# Refining a minibinder against a DUF4406 domain-containing protein

The starting design is a helical minibinder of 92 residues that lays its third and fourth helices against a largely helical face of its target, a DUF4406 domain-containing protein. All structures and outcomes here are computed predictions, and none has been checked by experiment.

Target sequence: MIKTIYVAGPMSGHKNLNWPRFDSISDHLKLEGWNVINPAELDREAGVDSERRLDIYDYTACALRDVEALLKCDAIYLMEGWQHSKGACWERALAKHHNIRRFYEIPRPGDI

Starting binder: NRAEKKLRRLKKKVKDNPEAKEVYDKIIKVYDKAEKSGKSDPDLFREARIIFDELHDLRKKYEKNKDDEKLDVVEEVMAFFLSVLILFRKKQ

The predicted pose of the binder on its target:
Amino acid sequence: MIKTIYVAGPMSGHKNLNWPRFDSISDHLKLEGWNVINPAELDREAGVDSERRLDIYDYTACALRDVEALLKCDAIYLMEGWQHSKGACWERALAKHHNIRRFYEIPRPGDI
Amino acid sequence: NRAEKKLRRLKKKVKDNPEAKEVYDKIIKVYDKAEKSGKSDPDLFREARIIFDELHDLRKKYEKNKDDEKLDVVEEVMAFFLSVLILFRKKQ
Repeated sequence: MIKTIYVAGPMSGHKNLNWPRFDSISDHLKLEGWNVINPAELDREAGVDSERRLDIYDYTACALRDVEALLKCDAIYLMEGWQHSKGACWERALAKHHNIRRFYEIPRPGDI
Repeated sequence: NRAEKKLRRLKKKVKDNPEAKEVYDKIIKVYDKAEKSGKSDPDLFREARIIFDELHDLRKKYEKNKDDEKLDVVEEVMAFFLSVLILFRKKQ
């Protein structure tokens, strides 16, 4: 059975919303045999314009889309710097609550 | 009832954390308002954004202070809030 993993990490405050990092990690995880949910790809498919501020309704819709996708995954992959990302912190909390397995790019003591 | 059981457990967890309890109470009010008014109250989205920010600030504070017990509680409140928002989206 193919297992699905969700990539979580910092986007805001990075050039190009950090999409190249998400894409690189996604490619690596695919080579390891994962089916990958990549939020950068979901944003591109939704037509997100990285040069224009999202209004509150668009922002909320994107966040809930991502949460619903995570709930269908077997695991979450937490990129380096996830602790400083609002979205990644929320997604990690949700994964913990639902017993979705957590992998860390850079594990630290206390990361479970 | 499973949903009632989960709410009772969370209510107990926030009991001794006034900061988390305050945000938990706001979530309950948002849930009640949304259930009574139906789907599209513009003020609910603004209140949801405020709750997002408050929970993030609490998590950041507890993480910085290495208060693992309070950190665990606030993360449970965060997960609860997201579950509430998902239910509202599905009713659309």

Residues belong to the binder unless assigned to the target. Phe52, Leu55, Met78, Phe81 and Leu82 surround target Trp90, and the nonpolar contact extends over target Leu64, Val67 and Leu94. Salt bridges line the rim: Asp53 pairs with target Lys86, Asp72 with target Lys96, Glu75 with target Arg92 and Lys96, and Arg89 with target Glu68.

Each step mutates the current lead, the best design so far. Only an improvement is carried forward.

## Step 1: Position 82

With phenylalanine in place of Leu82, predicted binding is superior to that of the starting design. This helix 4 leucine rests against target Val67, Trp90 and Leu94. The ring keeps all three and adds target Leu64, probably covering the hydrophobic patch more fully. The variant becomes the current lead.

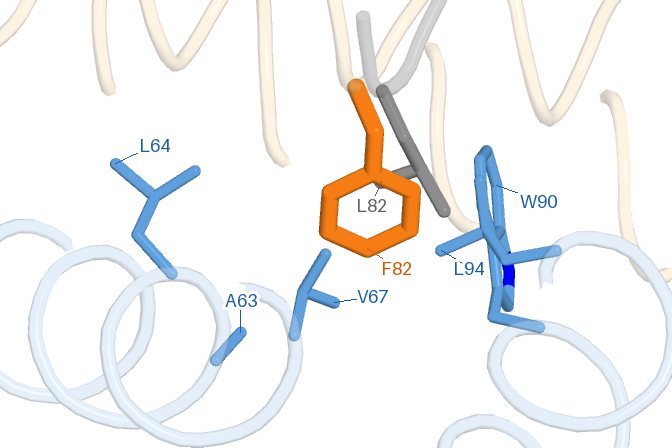
Phenylalanine (orange) in place of Leu82 (gray), with target Leu64, Val67, Trp90 and Leu94 (blue). In every panel, a dashed line is a polar contact in that particular model; the text follows the consensus of the predictions, so the two can differ.

## Step 2: Positions 78 and 82

With tyrosine in place of Met78 and isoleucine in place of Phe82, the modelled interaction is weakened. Tyr78 keeps target Trp90 but trades target Ala93 for Leu94, while Ile82 loses target Leu64 and Trp90. Phe52 also leaves that tryptophan, and Glu75 loses its bridge to target Lys96. The core seems to repack less favorably, though either mutation could be responsible.

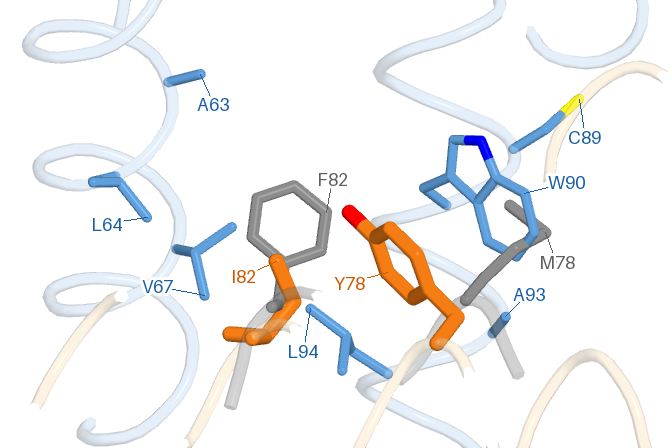
Tyrosine in place of Met78 and isoleucine in place of Phe82, with target Leu64, Trp90, Ala93 and Leu94.

## Step 3: Positions 40, 82 and 86

Given isoleucine in place of both Ser40 and Phe82, and asparagine in place of Ile86, binding is expected to fall short of the current lead's. Ser40 sits in a loop without a steady partner, and Ile86 grazes target Leu64 and Glu68. The variant cannot be placed reliably, so its contacts are unknown. Ile82 recurs from step 2, suggesting, without proving, that its branched shape fits poorly.

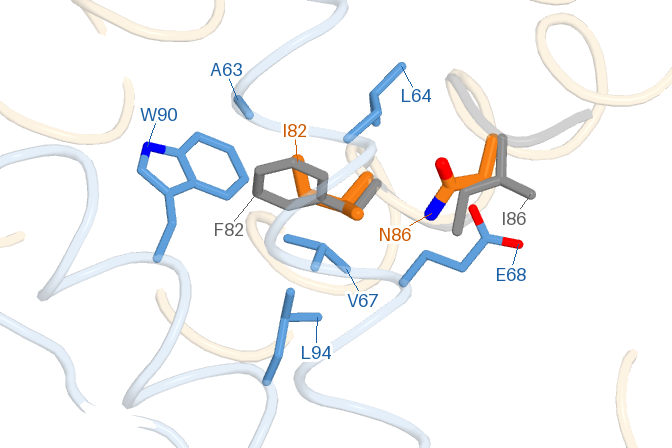
Isoleucine in place of Phe82 and asparagine in place of Ile86, with target Leu64, Val67 and Glu68.

## Step 4: Positions 72 and 86

The prediction puts glutamate in place of Asp72, combined with glycine in place of Ile86, level with the current lead. The longer acid loses the salt bridge to target Lys96, and Gly86 only brushes target Leu64. Neither that bridge nor the light contacts of Ile86 appear essential here.

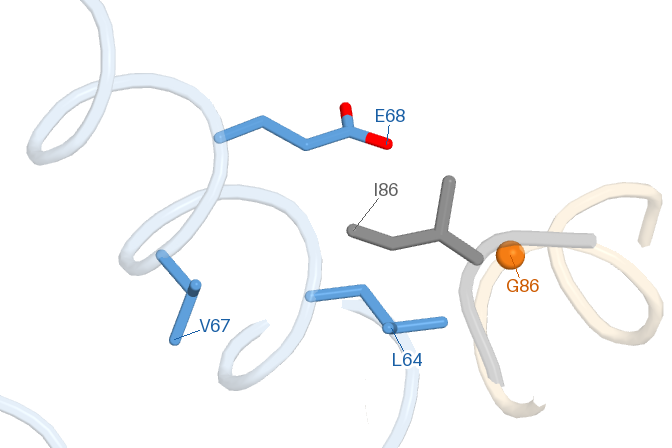
Glycine in place of Ile86, with target Leu64, Val67 and Glu68.

## Step 5: Position 45

If valine is put in place of Phe45, predicted binding stays flat. The helix 3 ring lies against target Ile56, Tyr57 and Thr60, whereas the shorter valine holds no lasting contact. The contacts do not explain why this loss is tolerated.

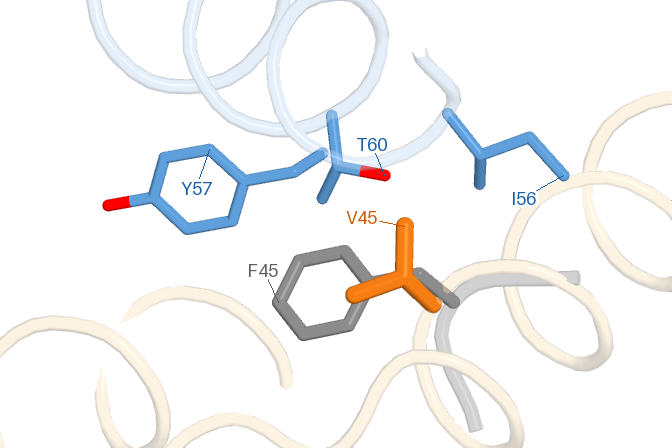
Valine in place of Phe45, with target Ile56, Tyr57 and Thr60.

## Step 6: Positions 45, 82 and 86

Set against the current lead, a variant with tyrosine in place of Phe45 and methionine in place of both Phe82 and Ile86 is indistinguishable in computed binding. Tyr45 retains only target Thr60. Met82 gives up target Leu64, but Met86 settles against target Leu64 and Glu68, so one flexible side chain may compensate for the other.

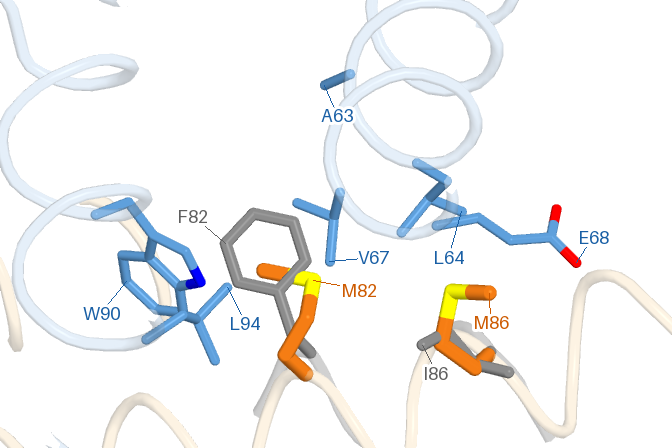
Methionine in place of both Phe82 and Ile86, with target Leu64, Val67, Glu68 and Trp90.

## Step 7: Positions 45, 53 and 72

With leucine in place of Phe45, glycine in place of Asp53 and glutamate in place of Asp72, the predicted interaction is greatly weakened. No dependable binding arrangement emerges. Changes at 45 and 72 are tolerated in earlier steps, so suspicion falls on Gly53, which removes the acid paired with target Lys86 and may loosen helix 3. It is not tested alone, however.

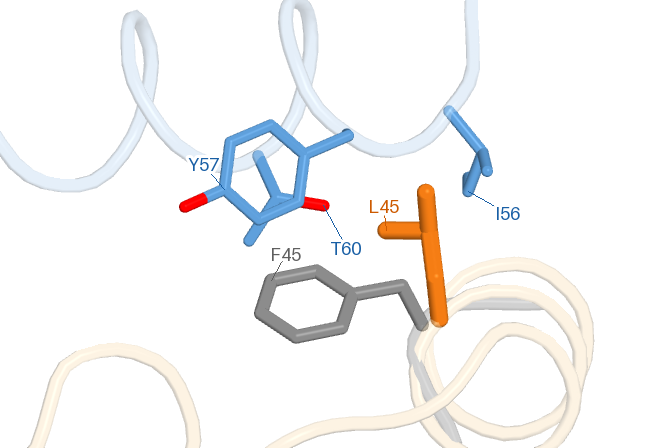
Leucine in place of Phe45, overlaid on the earlier design's pose, with target Ile56, Tyr57 and Thr60.

## Step 8: Positions 49 and 52

Given tyrosine in place of Arg49 and leucine in place of Phe52, the variant is expected to equal the current lead. Tyr49 keeps target Ile56 and adds target Tyr59, while Leu52 still meets target Trp90. Elsewhere, Phe45 gains target Leu64 and Met78 loses target Ala93. The shifts may cancel, and position 52 apparently does not require a ring.

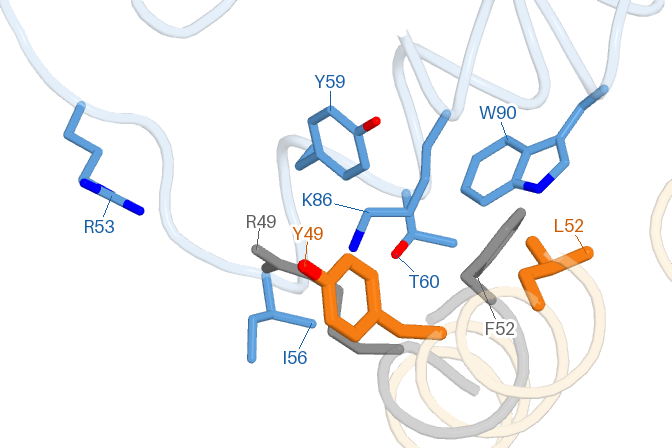
Tyrosine in place of Arg49 and leucine in place of Phe52, with target Ile56, Tyr59 and Trp90.

## Step 9: Positions 75 and 89

Modelling ranks tyrosine in place of both Glu75 and Arg89 far below the current lead. Glu75 pairs with target Arg92 and Lys96, and Arg89 with target Glu68. The variant's placement is uncertain, but neutral tyrosines cannot form those salt bridges, so helix 4 plausibly loses two widely spaced anchors at once.

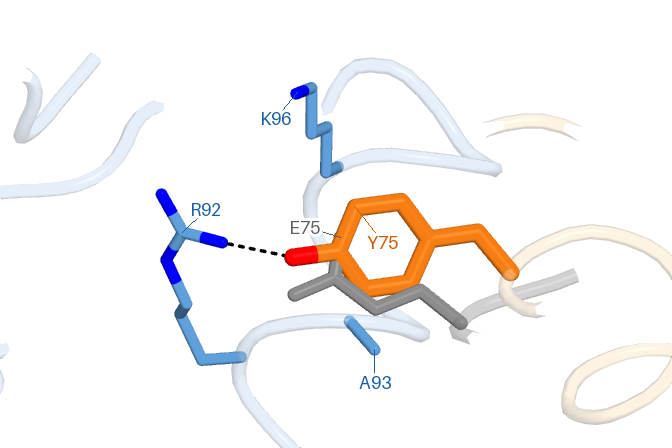
Tyrosine in place of Glu75, with target Arg92, Ala93 and Lys96.

## Step 10: Positions 46 and 63

If aspartate goes in place of Arg46 and leucine in place of Glu63, predicted binding drops. On helix 3, Arg46 has no regular target partner, while Glu63 bridges to target Arg108. Leucine cannot keep that pairing, but with no trustworthy model of the complex, the charge reversal at 46 may also contribute.

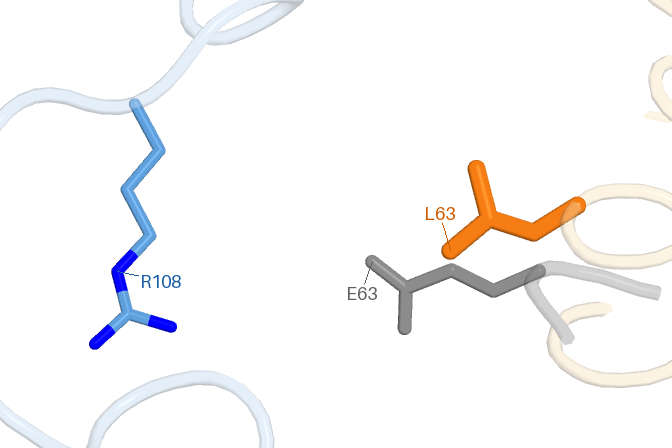
Leucine in place of Glu63, with target Arg108.

## Step 11: Position 83

Compared with the current lead, lysine in place of Ser83 gives much the same computed binding. The helix 4 serine makes no steady contact, and the longer lysine only skims target His97 and His98, apparently too lightly to matter in this design.

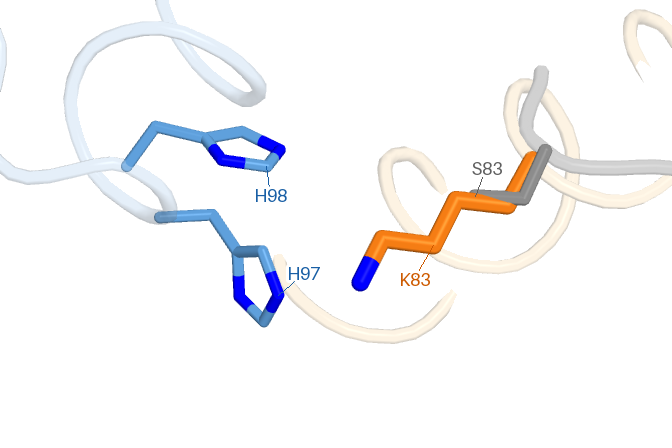
Lysine in place of Ser83, with target His97 and His98.

## Step 12: Position 63

With arginine in place of Glu63, the modelled interaction weakens. A salt bridge to target Asp111 replaces the one to target Arg108. Such pairs need not be equivalent: a positive side chain near the target's arginine may offset the new attraction.

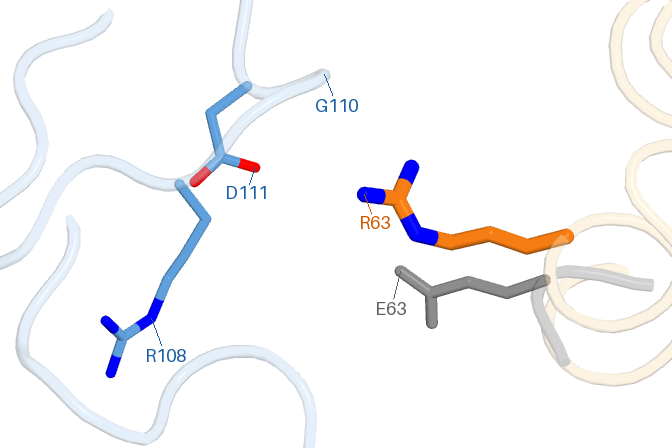
Arginine in place of Glu63, with target Arg108 and Asp111.

## Step 13: Positions 63 and 79

Given arginine in place of Glu63 and glycine in place of Ala79, the variant is expected to fall far short of the current lead. Its position on the target is unresolved. Since Arg63 alone costs less, Gly79 probably adds to the damage, removing the methyl group that meets target His97 and making helix 4 more flexible.

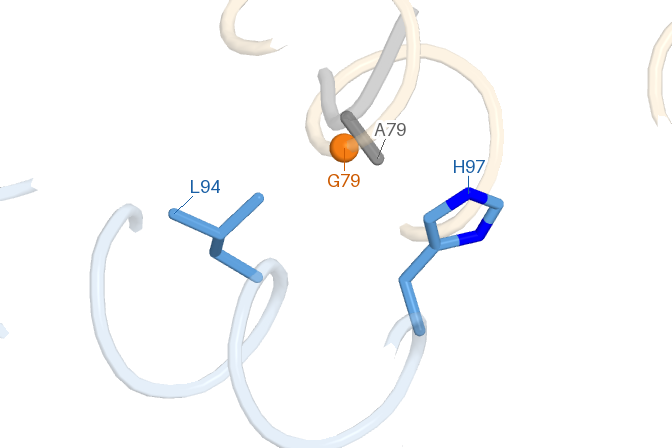
Glycine in place of Ala79, with target Leu94 and His97.

## Step 14: Positions 40 and 52

The prediction ranks phenylalanine in place of Ser40, together with glutamate in place of Phe52, above the current lead. Unlike serine, Phe40 reaches from the loop to target Tyr57, which Phe45 releases. Glu52 still lies against target Trp90, presumably through its methylene groups. The new aromatic contact is a plausible benefit, but neither mutation is isolated. Both are carried forward.

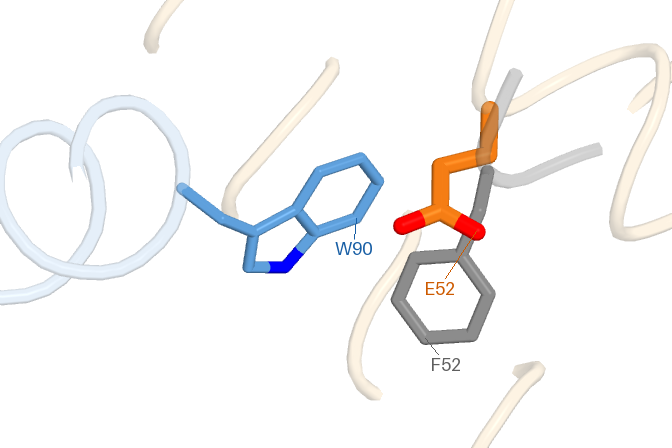
Glutamate in place of Phe52, with target Trp90.

## Step 15: Position 72

If tyrosine is put in place of Asp72, computed binding goes down. The salt bridge to target Lys96 gives way to a glancing contact. Glutamate loses the same bridge in step 4 without an overall penalty, so the trouble may be the ring's bulk or the missing negative charge near a basic patch.

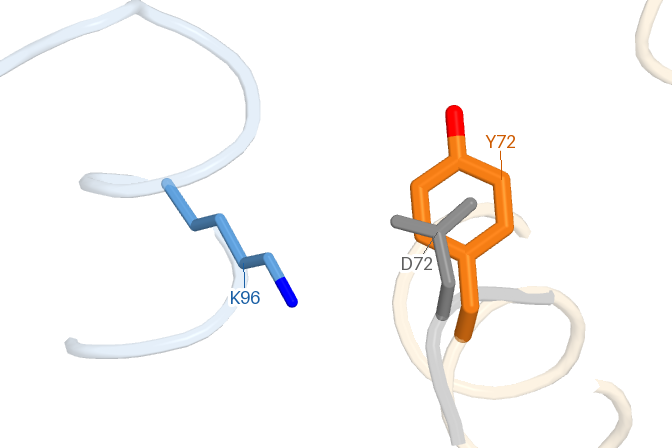
Tyrosine in place of Asp72, with target Lys96.

## Step 16: Positions 59, 63 and 72

With glutamine in place of Arg59, alanine in place of Glu63 and threonine in place of Asp72, predicted binding is far inferior to the current lead's. Gln59 keeps target Cys89 but loses target Trp82. The bridges to target Arg108 and Lys96 vanish, as does the hydrogen bond from Glu76 to target His97. Together, these losses seem to outweigh any relief from removing a positive charge beside target Arg92.

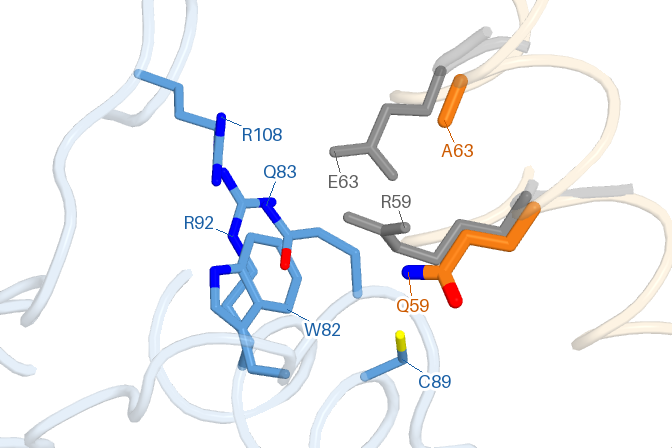
Glutamine in place of Arg59 and alanine in place of Glu63, with target Trp82, Cys89, Arg92 and Arg108.

## Step 17: Positions 56 and 59

With tyrosine in place of both His56 and Arg59, the modelled interaction is strengthened. Tyr56 preserves the contacts with target Lys86 and Cys89. Tyr59 keeps target Cys89, loses target Trp82 and removes the like charge near target Arg92. Glu52 gains a bridge to target Lys86, while Glu63 loses its own to target Arg108. Aromatic packing and better charge matching may both help, and both tyrosines join the current lead.

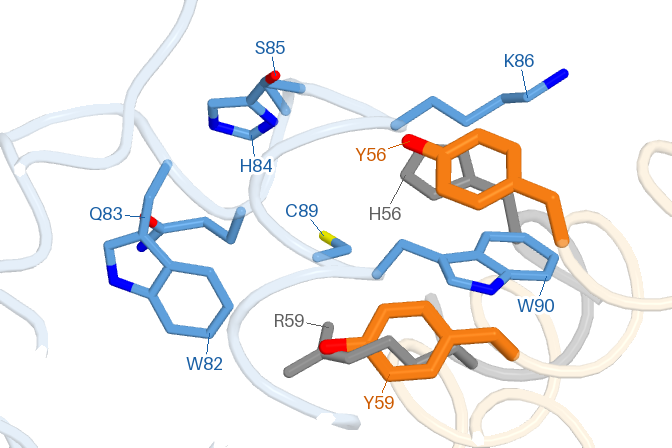
Tyrosine in place of both His56 and Arg59, with target Trp82, Lys86 and Cys89.

## Step 18: Positions 73, 82 and 83

Given leucine in place of both Val73 and Phe82, and lysine in place of Ser83, the variant is expected to surpass the current lead by a wide margin. Position 73 has no steady target contact before or after. Leu82 gives up target Leu64 but recovers target Trp90, which the ring no longer reaches. Lys83 now lies along target Leu71, Leu94 and His98 and hydrogen-bonds to that histidine.

Lys83 alone is neutral in step 11, and leucine trails phenylalanine in step 1, so context appears decisive. The smaller Leu82 may let the lysine settle, although Leu73 or the intervening mutations could also matter. All three are kept.

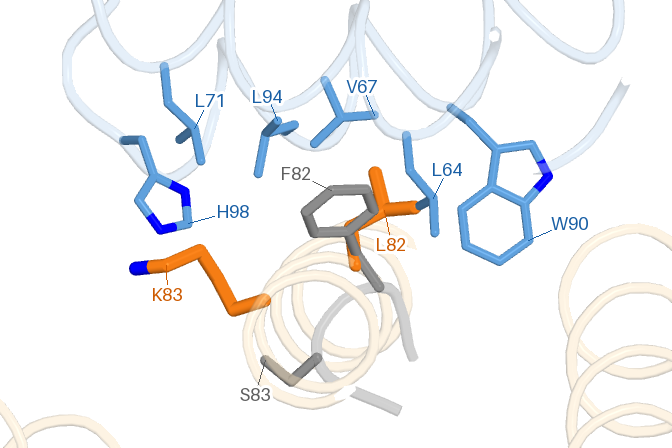
Leucine in place of Phe82 and lysine in place of Ser83, with target Leu71, Trp90, Leu94 and His98.

## The resulting design

The best design comes from step 18, with a confidently modelled interface and predicted binding far better than at the start. It carries Phe40, Glu52, Tyr56, Tyr59, Leu73 and Lys83, with the original Leu82 restored.

Final binder: NRAEKKLRRLKKKVKDNPEAKEVYDKIIKVYDKAEKSGKFDPDLFREARIIEDELYDLYKKYEKNKDDEKLDLVEEVMAFFLKVLILFRKKQ

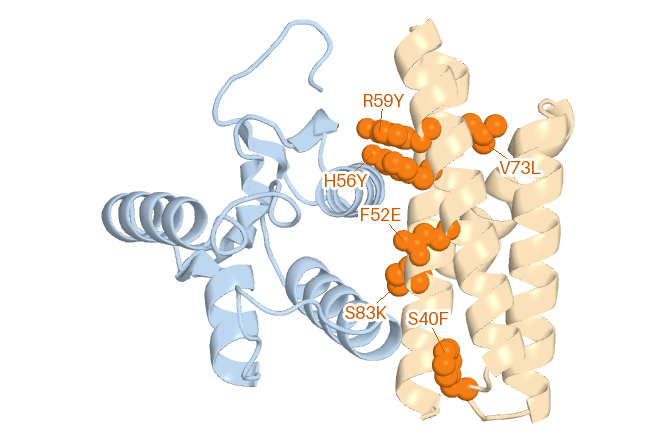
The final complex, with the target pale blue, the binder pale orange and side chains that differ from the start as orange spheres.

## What this target wants from a binder

The predictions favor a hydrophobic core around target Trp90, supplied by Leu55, Met78, Phe81 and Leu82. Position 82 accepts leucine, phenylalanine or methionine depending on context, and the best combination pairs leucine with a lysine at 83 reaching target His98. The favored combinations also put aromatic rings at 40, against target Tyr57, and at 56 and 59, against target Cys89.

At the rim, they favor acids at 52, 53, 72 and 75 facing target Lys86, Arg92 and Lys96, and arginine at 89 facing target Glu68. Glutamate is the safest choice at 63, although its bridge does not persist. Positions 45 and 86 appear more forgiving.

The predictions argue against arginine at 63 and tyrosine at 72. On the less direct evidence of combined mutations, they also discourage isoleucine at 82, glycine at 53 or 79, and removing several salt bridges at once.